Side-chain replacements in an antibody Fv against YhbY

The target is the ribosome assembly RNA-binding protein YhbY from Gammaproteobacteria.

Target sequence: MSLQARERRNLRRVGHHLDPVVTIGDGGVSDGVIAETNRALKDHELIKVRLPAVEREDRRALADALCAACRAELVQSIGRIVLIYRAAAEPDPNKSNVLRHQLAR

Starting Fv, numbered sequentially along each chain: VH: EVQLVESGPGLVQPSQSLSITCTVSGFSLEDFSVHWVRQSPGKGLEWLGVIWSDGYTDYNAAFISRLSITKDNSKSQVFFKMNSLQPNDTAVYYCDRMLDGGYKESYWGQGTLVTVSA VL: DVLMTQSPLSLPVSLGDQASISCRSSQTLTIDPEFQFLEWYLQKPGQSPKLLIYKVSNRLYGVPDRFSGSGSGTDFTLKISRVEAEDLGVYYCFQDVSEQRTFGGGTKLEIK

Computed backbone of the complex, before any changes:
């Protein structure tokens, strides 16, 4: 499900300050990385993932593979980091980066 | 190594448009966003807007009706255009790469003075 | 918009003094301690602003440990434990919590 332009803008603003919580290593988009990413998305909805130090096209391929495997949207790329999003059905206001940031208004 | 350089007209007549080019080096515009800030005696530092790595823009609401930010990734250039300038738009205009949580780095251009004649 | 009010506007010091600069926001910047997006910049004469502190209290790489930030909610403070000549200039706070990012008006740190 694709994000609308307004939703993406809000997610960029919210995600700006997040530290990466998942790292893709030399093994690429492994089952372990997918499992950790799914857990982080369920908890936080919006996360940053650090990619390995490879060329931009290879970084994009890894990001696309991870997003496809996790059914996540790619919101933004920042150097070797990608910001990805998957809405939870019932997000927890104590864990969701989207709800916690919105509560700061 | 990372550098941002603003190039603008210096002097603008009232009601005319301002165009400033920010040329970046040491990073790709496909990887990082570029922000615009101005500094004036009357208003101090004001955030004006951003062009994100994917080309989307966000603008300060006070400027959205007259401000357009675009870029050319292949030339490493960001283009700032603001219409209907008045004397209180006289300021030093900066392009910058602001801190991102995944990258603990901040870089500003030296700024370019734009004077709107009275 | 979130209004950022700094005090004092001018802070004269002797070298070696402790300096304390206040920044107050018109709305809370804090719901969660990890989401306090308040920054401090130093602008030396003839230079562009340089980032010192992010997320209230984190020093950017290369910033001396005599700089410390603190605060929450609407009240934030930058302290310099022993002012050196290189610390002179104008300090700005900056919030990146709201849609409309805003700077404080500045505090000039200068020699008595």
């Amino acid at each position: 499900m694709s994000l609308q332009a307004r939703e993406r803008r809000n997610l960029r603003r919210v995600g700006h300050h997040l530290d990466p919580v998942v790292t893709i290593g030399d093994g690429g988009v492994s089952d372990g990385v997918i499992a950790e990413t799914n857990r982080a998305l369920k908890d936080h909805e919006l996360i940053k993932v650090r990619l390995p130090a490879v060329e931009r096209e290879d970084r994009r391929a890894l990001a696309d593979a991870l997003c496809a495997a996790c059914r996540a949207e790619l919101v933004q790329s920042i150097g070797r980091i990608v910001l990805i999003y998957r809405a939870a059905a019932e997000p927890d206001p104590n864990k969701s980066n989207v709800l916690r940031h919105q509560l700061a208004r | 190594e990372v550098q941002l350089v603003e190039s603008g007209p210096g002097l603008v007549q009232p009601s005319q448009s301002l165009s400033i080019t920010c040329t970046v080096s040491g990073f790709s515009l496909e990887d990082f966003s570029v922000h615009w800030v101005r500094q004036s005696p009357g208003k101090g530092l004001e955030w004006l807007g951003v062009i994100w790595s994917d080309g989307y823009t966000d603008y300060n609401a006070a400027f959205i009706s007259r401000l357009s930010i675009t870029k050319d990734n292949s030339k490493s250039q960001v283009f700032f255009k603001m219409n209907s300038l008045q004397p209180n738009d006289t300021a030093v205009y900066y392009c910058d790469r602001m801190l991102d949580g995944g990258y603990k780095e901040s870089y500003w251009g030296q700024g370019t003075l734009v004077t709107v004649s009275a | 918009d979130v209004l950022m009010t700094q005090s004092p506007l001018s802070l004269p010091v002797s070298l070696g003094d402790q300096a304390s600069i206040s920044c107050r926001s018109s709305q809370t910047l804090t719901i969660d301690p990890e989401f306090q997006f308040l920054e401090w910049y130093l602008q030396k004469p003839g230079q562009s602003p340089k980032l010192l502190i992010y997320k209230v209290s984190n020093r950017l790489y290369g910033v001396p440990d005599r700089f410390s930030g603190s605060g929450s909610g609407t009240d934030f403070t930058l302290k310099i434990s022993r002012v050196e000549a290189e610390d002179l200039g104008v300090y700005y706070c900056f919030q990146d919590v709201s849609e409309q990012r805003t700077f404080g008006g500045g505090t000039k740190l200068e020699i008595k």

All structures and binding outcomes here are computed predictions, not measurements.

Step 1 changes heavy-chain tyrosine 56 to phenylalanine. The tyrosine rests against target Arg12. In this variant, the predicted interaction with the target is preserved. Phenylalanine lies against the same arginine, which suggests that the hydroxyl adds little. The starting Fv remains the template, the best design so far and the one on which the next replacement is made.

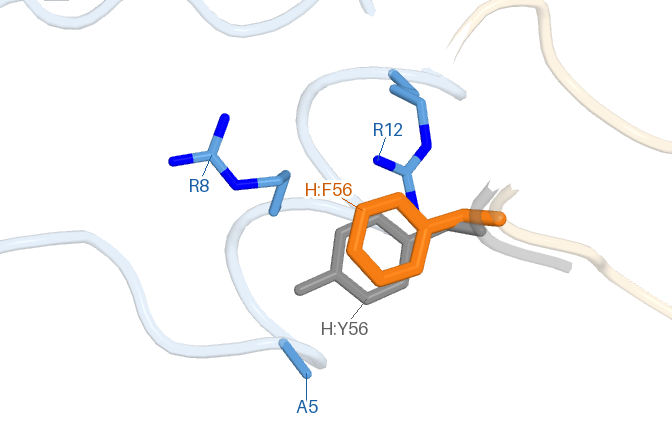
Heavy-chain tyrosine 56 (gray) to phenylalanine (orange), with target Ala5, Arg8 and Arg12 in blue. Dashes in these pictures mark polar contacts in a single prediction; the description keeps to bonds found in a majority of the models.

Step 2 changes heavy-chain aspartate 100 to glutamate. The aspartate forms a salt bridge with target Lys48 and touches Ile78. In silico, the variant's affinity is on par with the template, so aspartate stays. Glutamate gives up those contacts and leans on target His16, while the backbones of heavy-chain Gly101 and Gly102 gain hydrogen bonds to target Lys48 and Asp19, respectively. The gains and losses may cancel.

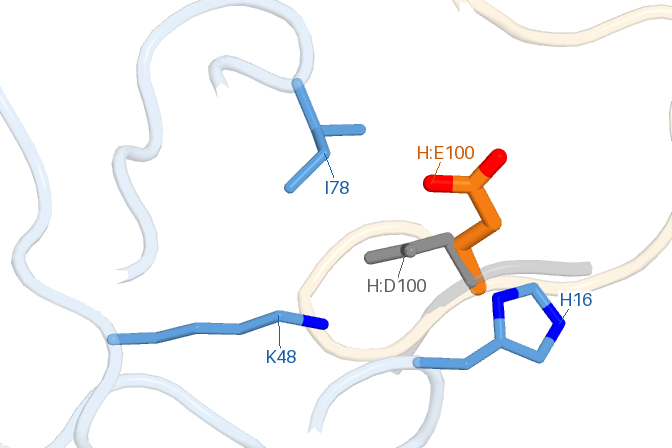
Heavy-chain aspartate 100 to glutamate, with target His16, Lys48 and Ile78.

Step 3 changes heavy-chain tyrosine 56 to aspartate, removing the ring that lies on target Arg12. Against the template, this replacement likely wins on predicted binding, and it is carried forward. Aspartate still sits against target Arg12 and forms salt bridges with both it and Arg9. A negative charge seems to suit this arginine-rich helix better than either aromatic ring.

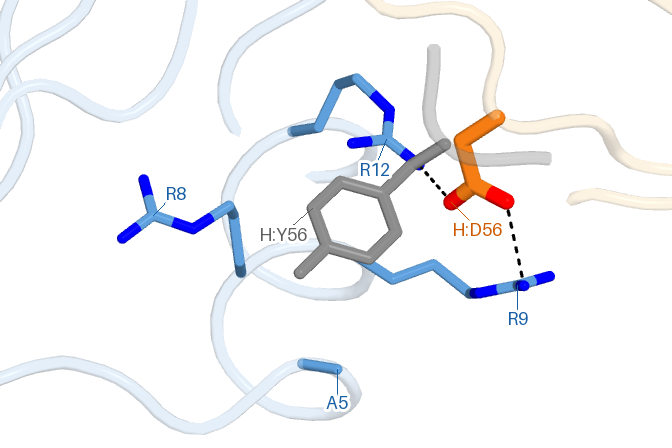
Heavy-chain tyrosine 56 to aspartate, with target Arg8, Arg9 and Arg12.

Step 4 changes heavy-chain aspartate 31 to asparagine. The aspartate forms salt bridges with target Arg56 and Arg59 and lies against Gly79, sharing a backbone hydrogen bond with it. In this variant, the modelled interaction is greatly weakened, and the replacement is dropped. Asparagine keeps the glycine contacts but pairs with neither arginine. Since its shape is nearly the same, the missing charge is the probable cause.

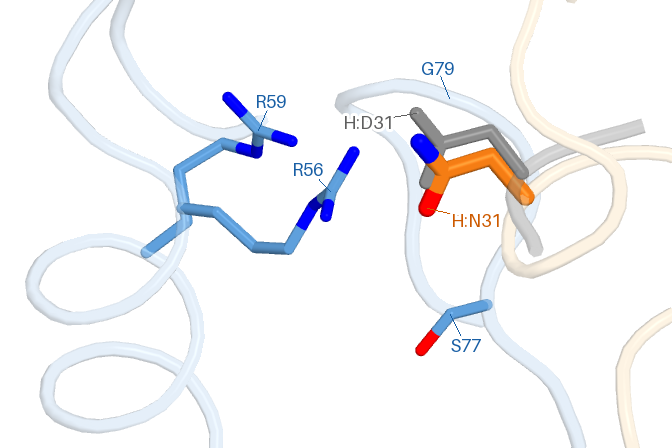
Heavy-chain aspartate 31 to asparagine, with target Arg56, Arg59 and Gly79.

Step 5 changes heavy-chain serine 28 to aspartate. The serine hydrogen-bonds to target Arg56. Computed affinity is level with the template, which keeps serine. Aspartate settles against that arginine and forms a salt bridge, but heavy-chain Glu30 and Asp31 already pair with it, so another acid may be redundant.

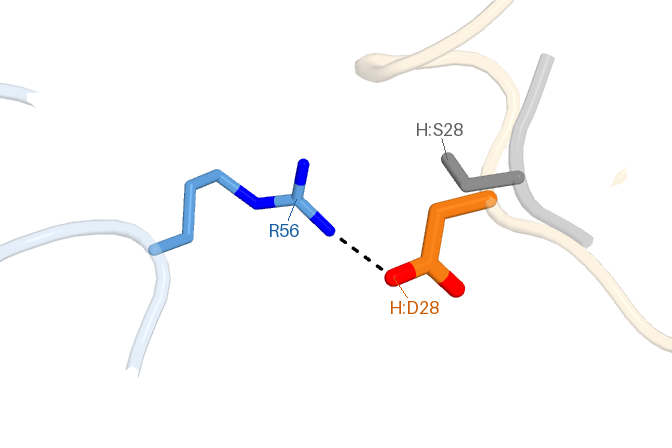
Heavy-chain serine 28 to aspartate, with target Arg56.

Step 6 changes heavy-chain tyrosine 103 to glutamate. The tyrosine covers target Ile78, Gly79 and Ile81 and hydrogen-bonds to the backbone of Arg80. Against the template, glutamate is predicted to lose on binding and is not kept. It only grazes target Ile78 and Arg80, and heavy-chain Asp100 loses its salt bridge to target Lys48. A carboxylate is probably a poor substitute for a ring on this largely nonpolar patch.

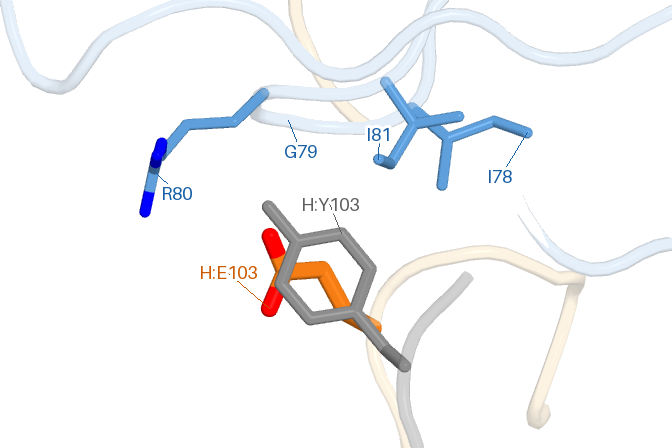
Heavy-chain tyrosine 103 to glutamate, with target Ile78, Gly79, Arg80 and Ile81.

Step 7 combines heavy-chain phenylalanine 32 to tryptophan, light-chain isoleucine 31 to threonine and light-chain aspartate 96 to serine. On the target, the phenylalanine touches Ile78 and Gly79, the isoleucine touches Ala104, and the aspartate contacts and hydrogen-bonds to His17. In this variant, the predicted interaction is strengthened, and all three replacements enter the template. Tryptophan and threonine keep their predecessors' partners, while serine only brushes target Arg13, His16 and His17. Elsewhere, heavy-chain Trp52 reaches target Gln76 and light-chain Lys55 reaches target His17. The larger ring may cover its patch better, but no single replacement can be credited.

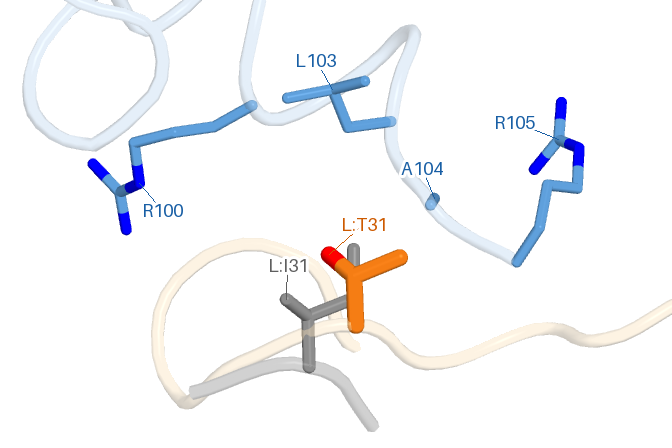
Light-chain isoleucine 31 to threonine, with target Arg100, Leu103, Ala104 and Arg105.

Step 8 changes light-chain serine 96 to lysine. The serine makes only glancing contact with target Arg13, His16 and His17. In silico, affinity declines sharply relative to the template, so serine stays. Lysine presses against target His17, while light-chain Lys55 loses contact with that histidine and light-chain Phe37 leaves target His101. A long, positive side chain may both crowd this site and repel its basic surroundings.

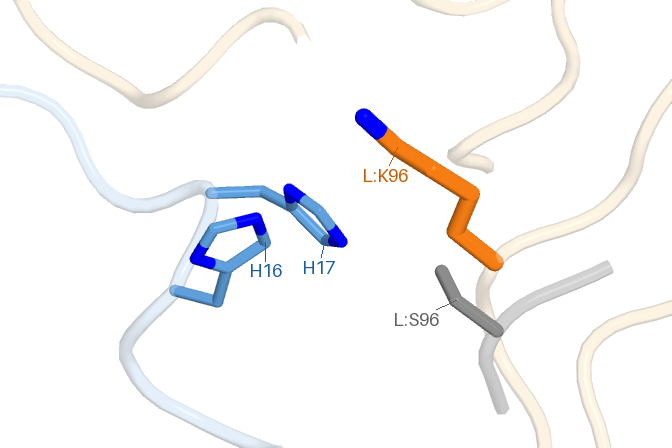
Light-chain serine 96 to lysine, with target His16 and His17.

Step 9 changes heavy-chain tryptophan 52 to leucine. The indole lies against target Arg12 and Gln76. Against the template, leucine likely loses on modelled binding and is discarded. It touches only the arginine, and heavy-chain Asp58 loses its salt bridges to target Arg9 and Arg12. The broad ring probably fills space that leucine cannot.

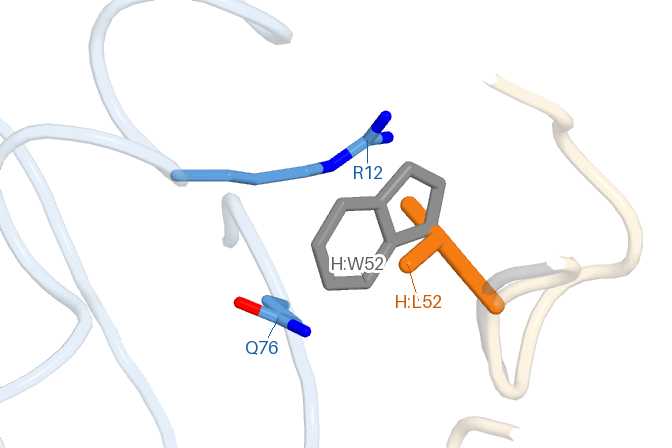
Heavy-chain tryptophan 52 to leucine, with target Arg12 and Gln76.

Step 10 makes three heavy-chain replacements: aspartate 31 to serine, serine 53 to leucine and aspartate 54 to histidine. Asp31 engages target Arg56, Arg59 and Gly79, Ser53 hydrogen-bonds to the backbone of target Ser77, and Asp54 skims target Arg12 and Val75. In this variant, the computed interaction is greatly weakened, and the template stands. The Fv cannot be placed reliably, so its new contacts are unknown. Given step 4, losing the charge of heavy-chain Asp31 may contribute, though the effects cannot be separated.

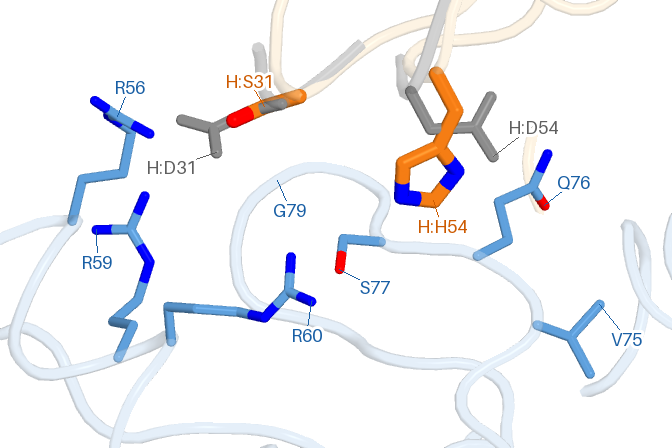
Heavy-chain aspartate 31 to serine and aspartate 54 to histidine, with target Arg56, Arg59, Val75, Ser77 and Gly79.

Step 11 changes heavy-chain aspartate 31 to histidine, at the position that pairs with target Arg56 and Arg59 and meets Gly79. Predicted affinity falls far below that of the template, which keeps aspartate. Histidine retains the glycine contacts, rests on target Arg56 and hydrogen-bonds to Arg59 and Ser77, but forms no salt bridge. As with asparagine, neutral contacts apparently cannot stand in for the charge.

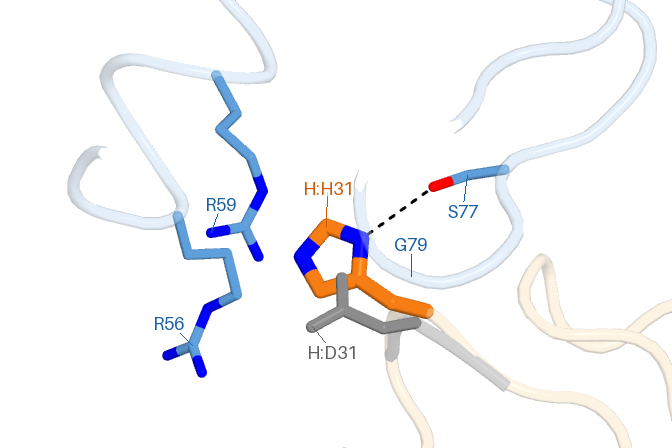
Heavy-chain aspartate 31 to histidine, with target Arg56, Arg59, Ser77 and Gly79.

Step 12 changes heavy-chain serine 28 to alanine, at the site of the hydrogen bond to target Arg56. Against the template, alanine is expected to tie on binding and is not adopted. It makes no lasting contact with the target, while light-chain Glu99 gains a salt bridge to target Arg6. The serine's hydrogen bond appears dispensable.

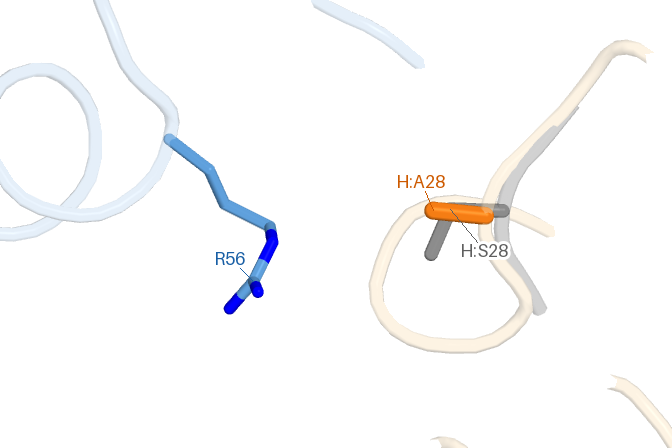
Heavy-chain serine 28 to alanine, with target Arg56.

Step 13 changes heavy-chain aspartate 58 to tyrosine. The aspartate lies against target Arg9 and forms salt bridges with it and Arg12. In this variant, the modelled interaction is preserved, and the template is unchanged. Tyrosine keeps only the packing, but heavy-chain Asp54 now pairs with target Arg12 and heavy-chain Asp56 with target Arg9. Neighbouring acids seem able to take over.

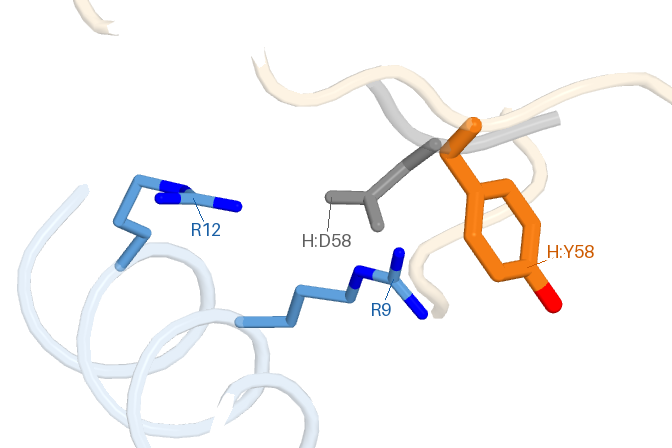
Heavy-chain aspartate 58 to tyrosine, with target Arg9 and Arg12.

Step 14 changes heavy-chain serine 28 to tyrosine, putting a ring where serine hydrogen-bonds to target Arg56. In silico, affinity is on par with the template, and serine remains. Tyrosine finds no stable partner on the target. Acidic, small and aromatic side chains all fare alike here, suggesting that the position contributes little.

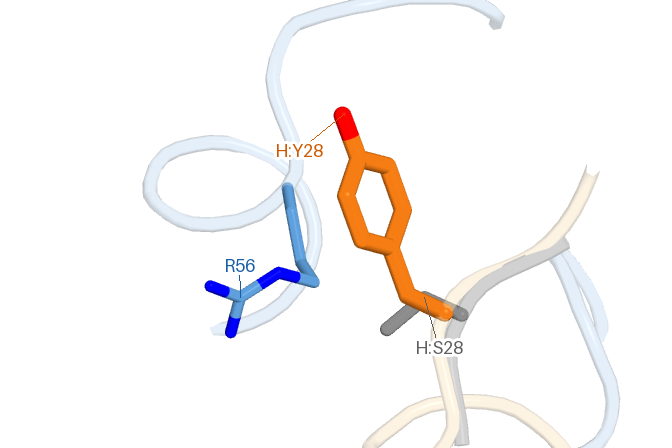
Heavy-chain serine 28 to tyrosine, with target Arg56.

Step 15 changes heavy-chain aspartate 100 to tyrosine. The aspartate pairs with target Lys48 and touches Ile78. Against the template, tyrosine is predicted to win on binding, and it is carried forward. Its ring nestles among target His16, Lys48, Gln76, Ile78 and Ile81, with a hydrogen bond to Gln76. The backbone of heavy-chain Gly101 now bonds to target Lys48, and light-chain Ser96 to target His17, although heavy-chain Tyr103 leaves target Ile78. Filling this partly nonpolar site, which neither acid does, probably outweighs the lost salt bridge.

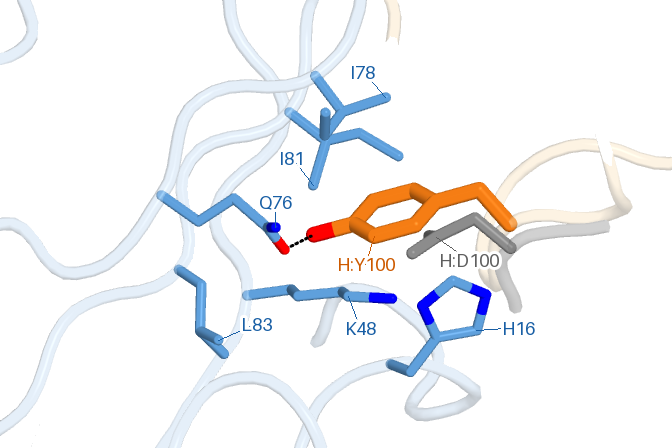
Heavy-chain aspartate 100 to tyrosine, with target His16, Lys48, Gln76, Ile78 and Ile81.

Step 16 changes heavy-chain aspartate 58 to glutamate, lengthening the acid that pairs with target Arg9 and Arg12. In this variant, the predicted interaction is preserved, and aspartate is retained. Glutamate still touches target Arg9 but forms a salt bridge only with Arg12. Together with step 13, this points to a tolerant position.

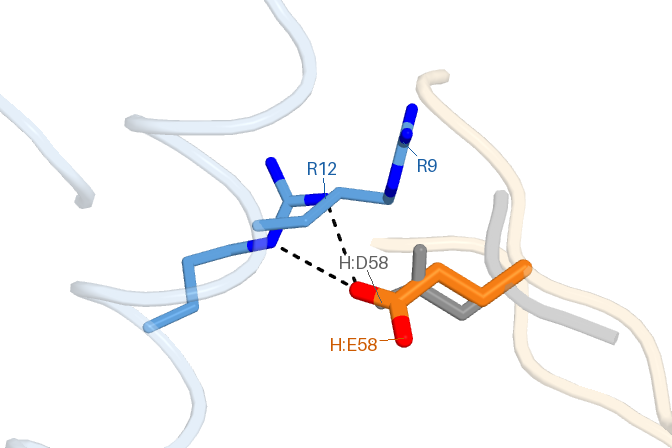
Heavy-chain aspartate 58 to glutamate, with target Arg9 and Arg12.

Step 17 changes heavy-chain glycine 101 to serine. The glycine's backbone hydrogen-bonds to target Lys48 and to the backbone of target His16. Computed affinity declines relative to the template, so glycine stays. Serine bonds instead to the backbone of target Leu18. Heavy-chain Gly102 loses its hydrogen bond to target Arg50, while heavy-chain Lys104 gains a salt bridge to target Asp19. Glycine may permit a loop shape that a side chain disturbs.

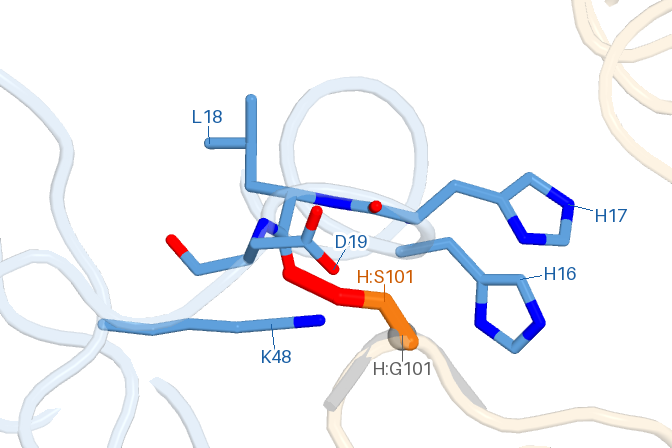
Heavy-chain glycine 101 to serine, with target His16, Leu18, Asp19 and Lys48.

Step 18 makes three heavy-chain replacements: leucine 99 to tyrosine, glycine 101 to histidine and tyrosine 103 to glutamate. The leucine and glycine backbones hydrogen-bond to target His16, and the glycine also to target Lys48. Heavy-chain Tyr103 covers target Gly79 and Ile81 and bonds to the Arg80 backbone. Against the template, the combination likely loses heavily on predicted binding and is dropped. No dependable arrangement of the complex emerges, so contacts cannot explain the loss. Steps 6 and 17 make heavy-chain positions 103 and 101 plausible contributors.

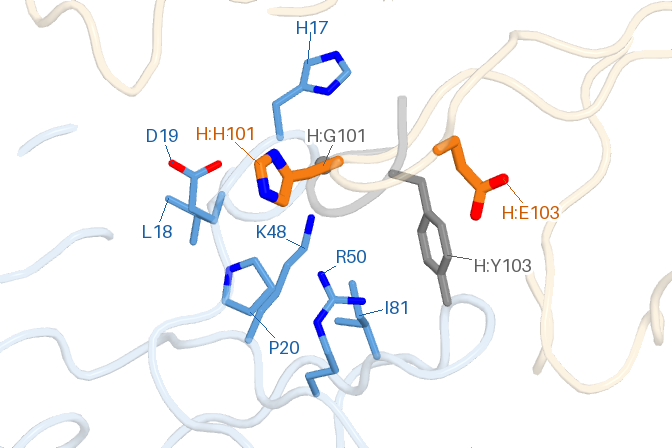
Heavy-chain glycine 101 to histidine and tyrosine 103 to glutamate, with target Leu18, Asp19, Lys48, Arg50 and Ile81.

The best design is the template from step 15, predicted to bind far better than the starting Fv, with a confidently modelled interface. It carries heavy-chain Trp32, Asp56 and Tyr100 and light-chain Thr31 and Ser96.

Final Fv: VH: EVQLVESGPGLVQPSQSLSITCTVSGFSLEDWSVHWVRQSPGKGLEWLGVIWSDGDTDYNAAFISRLSITKDNSKSQVFFKMNSLQPNDTAVYYCDRMLYGGYKESYWGQGTLVTVSA VL: DVLMTQSPLSLPVSLGDQASISCRSSQTLTTDPEFQFLEWYLQKPGQSPKLLIYKVSNRLYGVPDRFSGSGSGTDFTLKISRVEAEDLGVYYCFQSVSEQRTFGGGTKLEIK

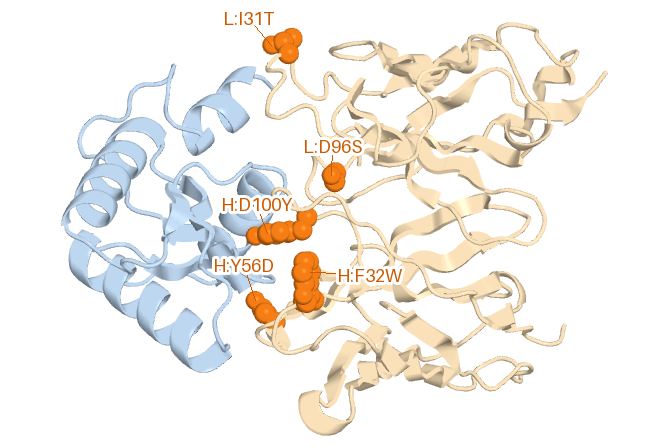
The whole final complex, with the target pale blue, the Fv pale orange and the side chains that differ from the start as orange spheres.

The predictions favor a binder that sets acids against the target's helical arginines and aromatic rings against its strands. On the heavy chain, that means aspartate at 31 for target Arg56 and Arg59, and aspartate at 56 for target Arg12. It also means tyrosines at heavy-chain 100 and 103 over the patch around target Ile78 and Ile81, tryptophan at heavy-chain 52, and glycine at heavy-chain 101 for backbone hydrogen bonds. Heavy-chain Trp32 and light-chain Thr31 and Ser96 are favored only as a group. Light-chain Asp32, Glu34 and Phe35 engage target Arg100 but remain untested, while heavy-chain 28 and 58 accept every replacement tried without gain.

The predictions disfavor removing the charge at heavy-chain 31, shrinking 52 to leucine, giving 101 a side chain, or placing lysine at light-chain 96. Although this face of the target is basic, they also disfavor trading the ring at heavy-chain 103 for an acid: each side chain needs to match the patch it touches.